# Side-chain edits in a minibinder against a LysM domain-containing protein

The target was a LysM domain-containing protein with the sequence: MSSASDSDTTASSGSTGPALISRYIVQSGDHLWGISGQAQVYGDSYQWPLLYKRNRDNIYDPDLIYPGQALHIDREASEQQIQLAIDHAKTRGAWALGVIEKSDIEYLNKALD

The starting minibinder had the sequence: MVEIISIEKNKEFVEVLLKAPIKDDKSGKLKERYNVGVVFRDKGKIRVQVFPLLYPGVDPNNIELINKAKRVFKKDLAKKAEELLQ

This is the structural model for those sequences.
């Protein structure tokens, strides 16, 4: 128990802010917007499409995620991929209700090139 | 009737917790449902998004009820969006 902080003496003990994580377990009441906004994730809710893209194998509708679902957090997205995600997050919300939006599919196609 | 339970604002968007009784067509009963709503402006346009909240007591396989609630919340939030952005 006592040495957990010592095992983390590498980078995390020398940095300001919380340690970044590479995986997130969806909690009750979570949504991608909120998860993306967490400091240990991206610290920017507009980057939520990166979570959708990385986890497309188990996210059918990015508006619908389930408690207990494990999400991988992409730490290798280029600046262009990050900007594509932000642009999608900002332009998406005018589209269809409750179904897979064509814009989500188009984003994935562009982002997976 | 949709209620806004809480409002969180920052420089980039407004986030709201939405609550409403939604009739479950399978059981015929009213079920309380929650979504988080997000409202923001982008290039002069008001954008509205809603995210279903899944928690104990919500049947995650009742996709029809979840989607029905989402449609109700999005439509209602769209009506309130400009006021929320004031």
């Amino acid at each position: 128990m006592s040495s957990a902080s010592d095992s983390d003496t590498t980078a995390s003990s020398g940095s300001t802010g919380p340690a970044l994580i590479s995986r997130y377990i969806v909690q009750s009441g979570d949504h991608l917007w909120g998860i993306s906004g967490q400091a240990q994730v991206y610290g920017d809710s507009y980057q939520w499409p990166l979570l959708y893209k990385r986890n497309r194998d188990n996210i059918y509708d990015p508006d619908l995620i389930y408690p207990g679902q494990a999400l991988h957090i992409d730490r290798e997205a280029s600046e262009q991929q990050i900007q594509l995600a932000i642009d999608h997050a900002k332009t998406r919300g005018a589209w269809a209700l409750g179904v897979i939006e064509k814009s989500d599919i188009e984003y994935l196609n562009k982002a997976l090139d | 009737m949709v209620e806004i339970i809480s409002i969180e604002k920052n420089k980039e968007f407004v986030e709201v917790l939405l609550k409403a009784p939604i009739k479950d067509d399978k059981s015929g009963k009213l079920k309380e449902r929650y979504n988080v709503g997000v409202v923001f402006r982008d290039k002069g346009k008001i954008r509205v998004q809603v995210f279903p909240l899944l928690y104990p007591g919500v049947d995650p396989n009742n996709i029809e009820l979840i989607n029905k609630a989402k449609r109700v919340f999005k439509k209602d939030l769209a009506k309130k969006a400009e006021e929320l952005l004031q």

All structures and binding outcomes below were computed, and none was checked by experiment.

1. Adding V36Q to the starting binder, the first parent, was predicted to make binding little different. Valine and glutamine at this strand 3 position both lay against target H31, which suggested that the contact could accommodate a longer, polar side chain. The edit was not kept.

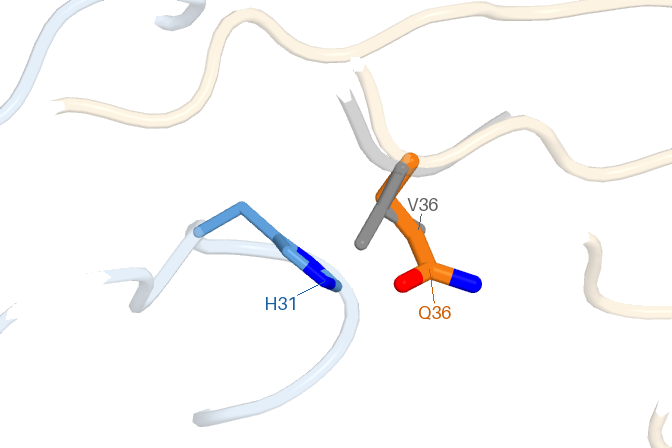
V36Q beside target H31, with the old side chain in gray, the new one in orange and the target in blue. Only one of the repeated predictions is pictured each time, with dashes for its possible hydrogen bonds; a bond that most other predictions lack is treated as absent in the text.

2. With E15Y+D42L, the binder was predicted to hold the target far more loosely. In the parent, E15 on strand 2 grazed target H31 and W33, while D42 on strand 3 rested on target K90. The variant could not be placed reliably, so its contacts offered no explanation, and it was discarded.

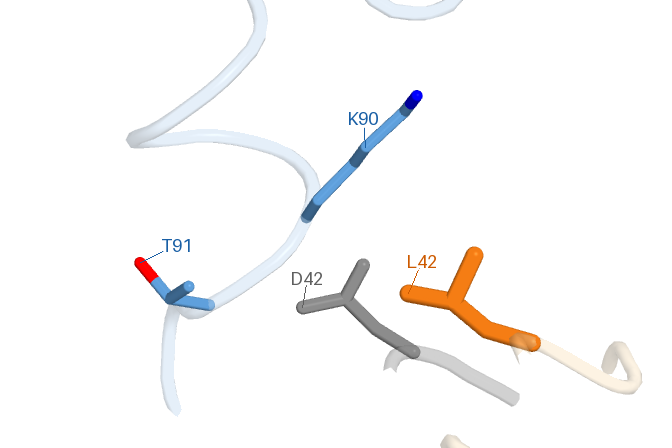
D42L shown with target K90 and T91.

3. The pair F13Y+R71K left the modelled interaction essentially alone. Binder loop residue F13 nestled against target W33, S45 and Y46, and tyrosine retained the aromatic partners while losing S45. Position 71, on helix 1, made no lasting target contact with either side chain. The added hydroxyl appeared tolerable, but the parent stood.

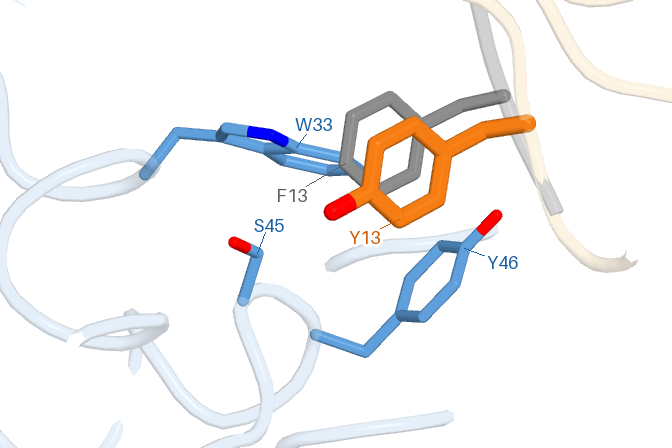
F13Y shown with target W33, S45 and Y46.

4. Introducing E12Y+P56H was expected to make binding weaker. Binder loop residue E12 had leaned on target Y46 and formed a backbone hydrogen bond to it, despite the nearby negative charge of target D44. Tyrosine only brushed Y46. Loop position 56 stayed marginal to target S28, but binder L54 lost its backbone bond to target G29. Either loop could have been responsible, and both edits were dropped.

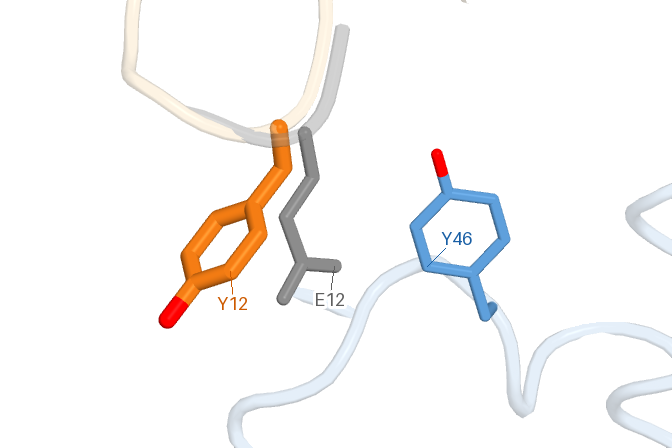
E12Y shown with target Y46.

5. For F51T+K74S, the prediction was much looser binding. F51 on binder strand 4 had sat against target H31, W33 and D63, and K74 on helix 1 had hydrogen-bonded to the backbone of target G93. The shorter replacements plausibly could not reach these partners, although no dependable complex emerged to show it. The parent was retained.

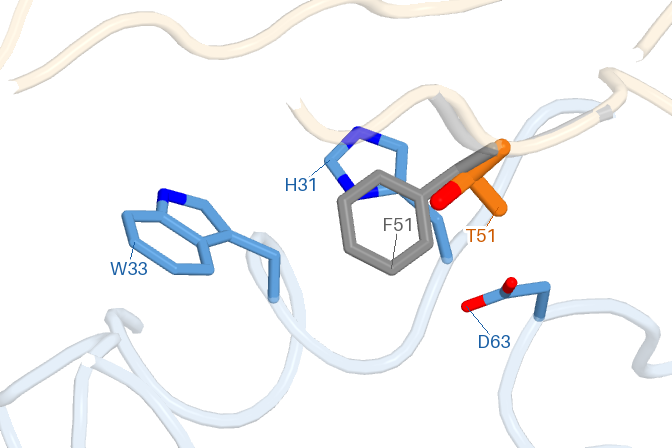
F51T with target H31, W33 and D63, the variant laid onto the parent's pose.

6. The single edit L54R weakened the computed interaction and was rejected. Leucine in this binder loop had covered target L64, Y66 and P67. Arginine preserved the backbone pairing with target G29 and the contact with Y66, but gave up L64, P67 and a backbone hydrogen bond to target S28. This largely nonpolar patch seemed poorly suited to a long, charged side chain.

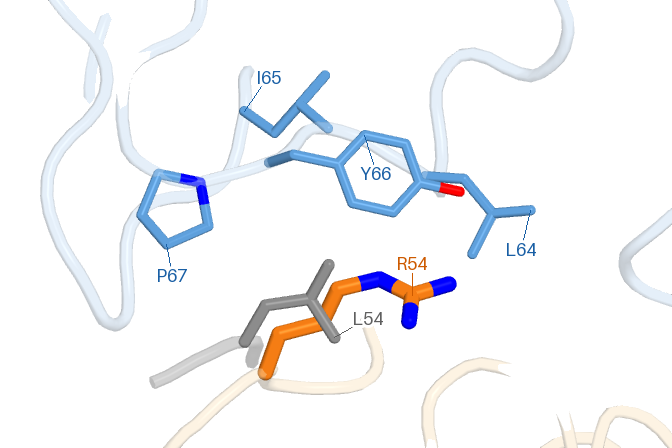
L54R shown with target L64, I65, Y66 and P67.

7. Adding D42H was predicted to make binding tighter, and the variant became the parent. Aspartate and histidine on strand 3 both rested against target K90, so the contacts did not explain the gain. The aspartate had formed no salt bridge with that lysine, and a mostly neutral side chain may have been less costly to withdraw from water.

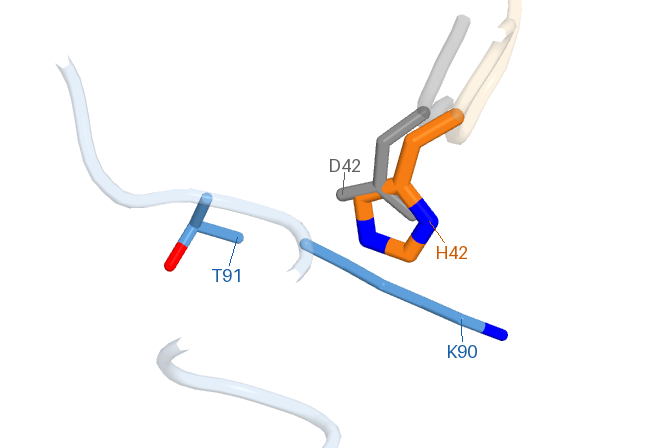
D42H shown with target K90 and T91.

8. With F13I+I66V, the binder was expected to grip the target far more loosely. Isoleucine at loop position 13 still met target W33 and Y46 but not S45, and V66 on helix 1 merely skimmed target L64. Binder E12 came away from Y46 and binder L54 from target P67, losses that apparently outweighed a new hydrogen bond from binder E15 to W33. Neither edit was kept.

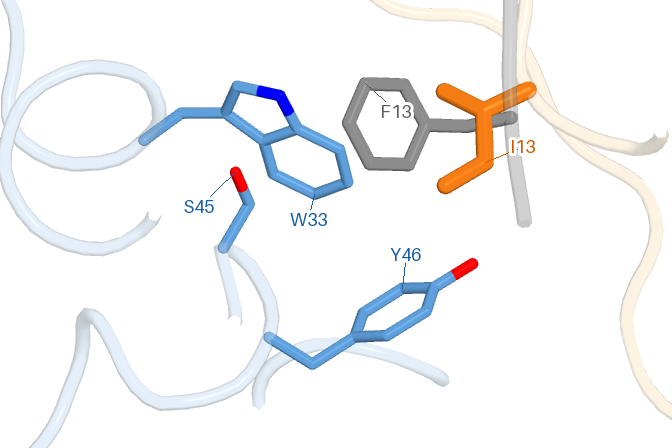
F13I shown with target W33, S45 and Y46.

9. The pair R47F+L53Y greatly weakened the predicted interaction and was set aside. On strand 4, phenylalanine settled on target T91, where arginine had only grazed K90 and T91. In the following loop, tyrosine retained leucine's contact with target G29. Elsewhere, binder F13 lost target Y46, hinting that one or both new rings had shifted the fit.

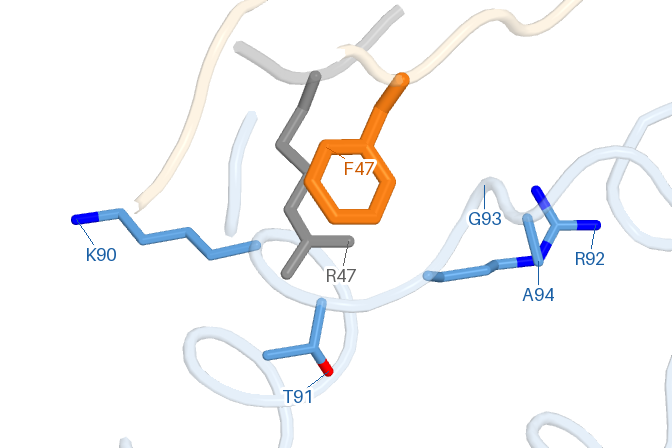
R47F shown with target residues K90 through A94.

10. Introducing V36A+Y55I was computed to make binding tighter, and both edits joined D42H in the parent. Alanine on strand 3 still reached target H31. Isoleucine at loop position 55 lightly touched target S28 and G29, where tyrosine had brushed only S28. Smaller side chains may have eased the approach, but the contacts changed little and neither edit could be credited alone.

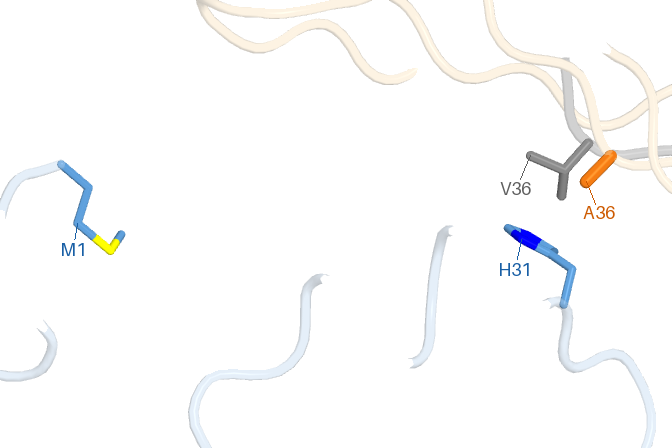
V36A shown with target M1 and H31.

11. For E15R+L54A, the prediction was a far looser hold. Arginine on strand 2 forfeited the hydrogen bond that E15 now made to target H31. Alanine at loop position 54 lost target L64, kept Y66 and P67, and gained I65 and backbone bonds to G29 and D30. Meanwhile binder F13 left target S45, binder F51 left target D63, and binder K70 approached the like charge of target R92. The interface seemed to have shifted unfavorably, and the parent stood.

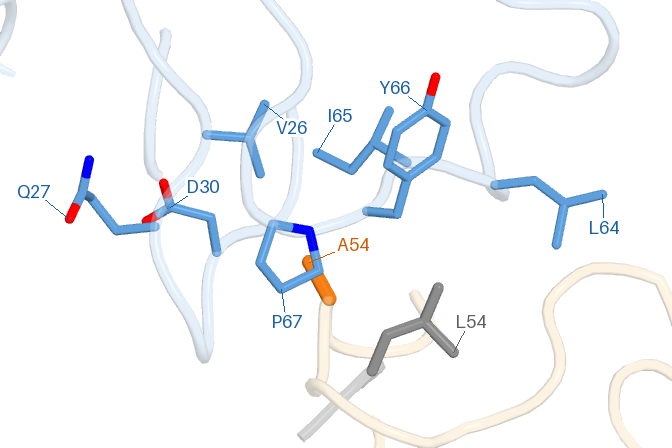
L54A shown with target V26, Q27, D30 and L64 through P67.

12. The edit E15K left the computed interaction about where it was and was not adopted. Lysine on strand 2 made no persistent target contact, so glutamate's hydrogen bond to target H31 appeared dispensable. This cast suspicion on L54A in the preceding variant, although arginine need not behave like lysine.

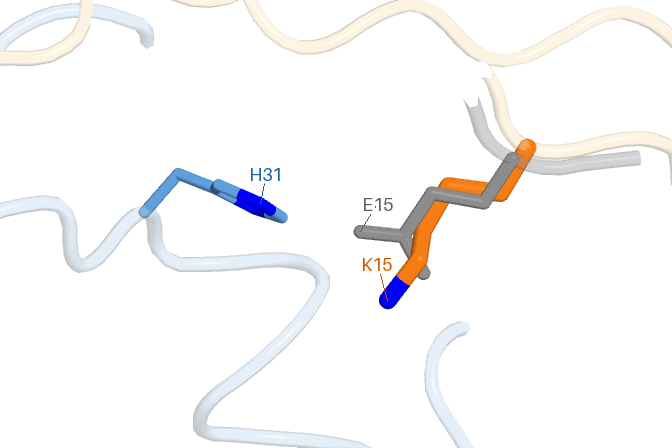
E15K shown with target H31.

13. Adding H42D+K70W was expected to make binding much weaker. K70 on helix 1 had formed a salt bridge with target D63, whereas tryptophan lay against target A94, W95 and L97. Binder P52 and I66 lost target D63 and L64, respectively, though binder R47 gained a bond to the backbone of target K90. The restored aspartate still touched K90 but undid an earlier gain, so both edits probably contributed. Both were discarded.

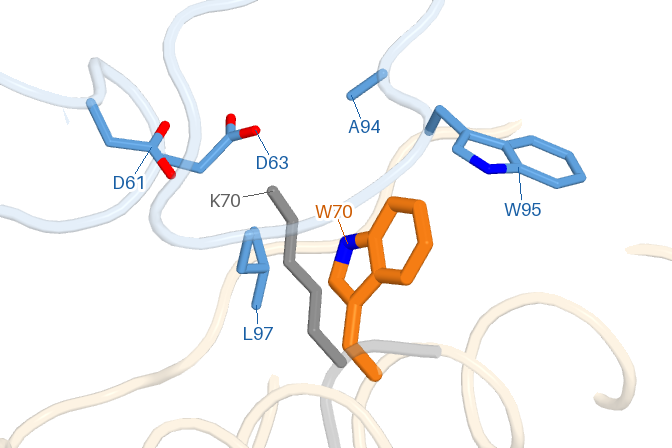
K70W shown with target D61, D63, A94, W95 and L97.

14. With R47F+F51L, both on strand 4, the binder was predicted to bind more loosely. Phenylalanine at 47 kept target T91 and added A94, and leucine at 51 retained target H31, W33 and D63. However, binder A36 parted from H31, and binder Q49 lost its hydrogen bond to the backbone of target A89. Leucine may have been an imperfect substitute for a flat ring, but its effect was not isolated. The parent remained.

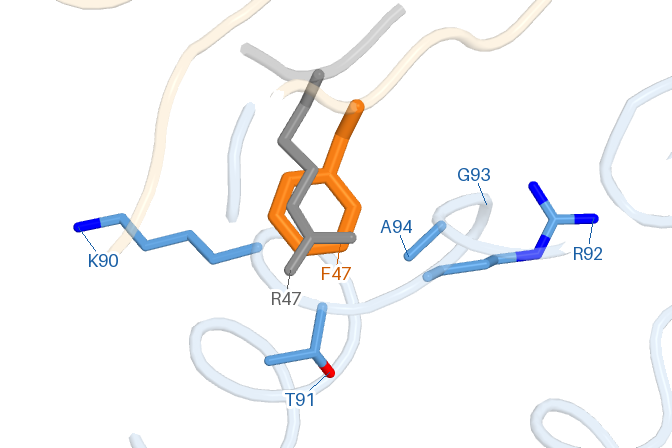
R47F shown with target K90, T91, R92, G93 and A94.

15. The pair R47K+D76E made no appreciable difference to the modelled interaction. Lysine on strand 4 lay against target T91 as arginine had, and position 76 on helix 1 had no stable target contact before or after. Preserving both charges and the existing contact seemed sufficient. Neither edit was carried forward.

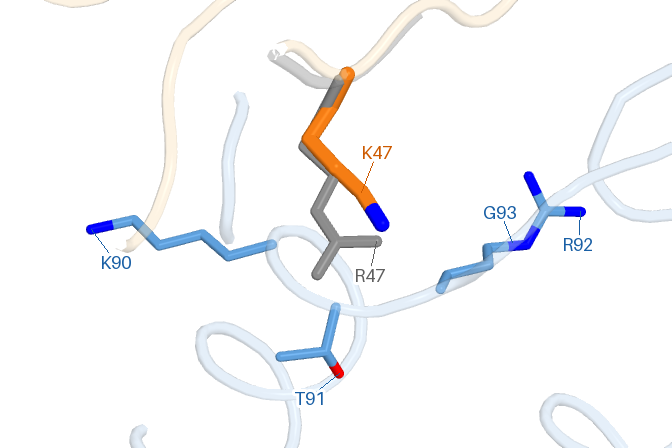
R47K shown with target residues K90 through G93.

16. Introducing F13M+K70I was predicted to make binding far weaker. Methionine in the binder loop kept phenylalanine's partners, target W33, S45 and Y46. Isoleucine on helix 1 exchanged the salt bridge to target D63 for contact with target L97, and binder I66 again lost target L64. The parallel with K70W implicated the missing lysine, without clearing F13M. The variant was rejected.

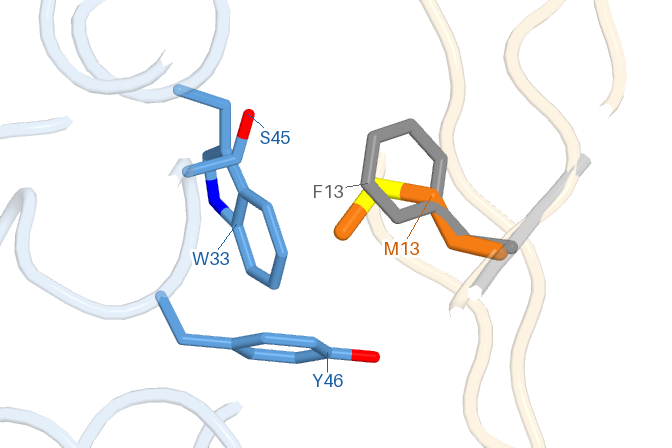
F13M shown with target W33, S45 and Y46.

17. With H42N, the binder was expected to hold the target much as the parent did. Asparagine on strand 3 stayed against target K90 and added a hydrogen bond to its backbone. Histidine's advantage over aspartate therefore seemed to lie in removing the negative charge rather than supplying a ring. H42 was retained.

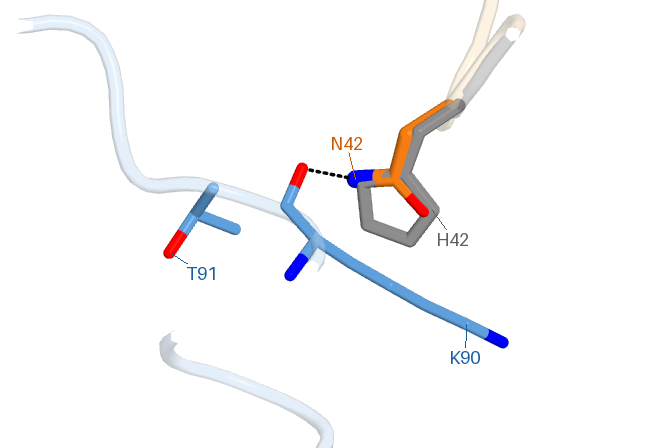
H42N shown with target K90 and T91.

18. The pair Q49N+P52V, both on strand 4, strengthened the predicted interaction and was kept. Asparagine hydrogen-bonded to target R92, where glutamine had engaged the backbone of target A89. Valine preserved proline's contacts with target D63 and L64 and added a backbone pairing with D63, plausibly because it has the amide hydrogen that proline lacks. Binder V48 also paired with the backbone of target G93, and binder L53 reached target H31. The edits' separate contributions remained unknown.

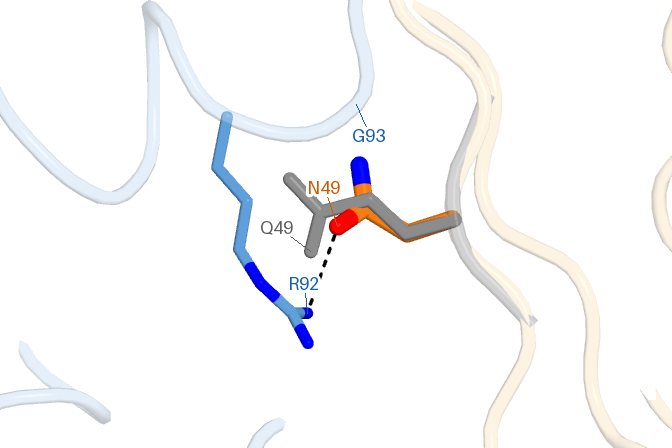
Q49N with target R92 and G93, the old binder laid onto the new pose.

The best design overall carried V36A+D42H+Q49N+P52V+Y55I. It was predicted to bind far better than the starting design, and its interface was modelled with confidence.

Its sequence was: MVEIISIEKNKEFVEVLLKAPIKDDKSGKLKERYNAGVVFRHKGKIRVNVFVLLIPGVDPNNIELINKAKRVFKKDLAKKAEELLQ

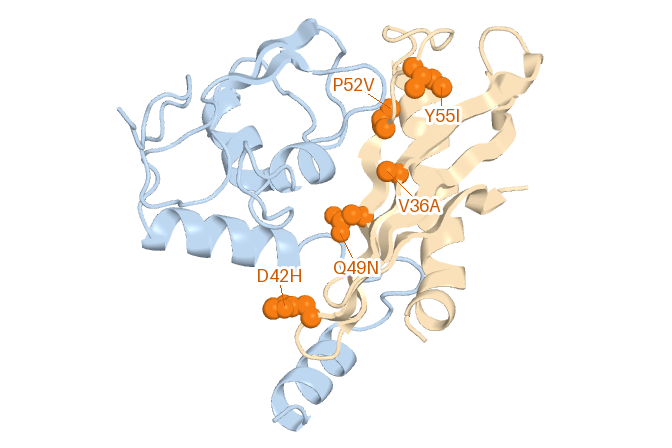
The final complex, with the target in pale blue, the binder in pale orange and side chains that differ from the start as orange spheres.

The predictions favored a binder that covered target H31, W33 and Y46 with aromatic and nonpolar side chains. Phenylalanine or tyrosine served at binder position 13 and phenylalanine at 51, supported by the unedited V38 and F40. Leucine at 54 suited target L64, Y66 and P67, while lysine at 70 ultimately bridged to both D61 and D63 of the target. Around these anchors, the predictions favored histidine or asparagine over aspartate at 42, alanine at 36 together with isoleucine at 55, and asparagine at 49 together with valine at 52, a pair that brought new backbone bonds along strand 4. Arginine and lysine were both acceptable at 47.

The clearest things to avoid, on these predictions, were arginine at binder position 54 and aspartate at 42, each isolated by a single edit. Every variant that removed the ring at 13 or 51, replaced K70 with a hydrophobic residue, shortened L54, or placed an aromatic residue at 12 or 47 also fared worse, though always alongside a second edit. New contacts generally did not pay when they came at the expense of the established packing or the salt bridge.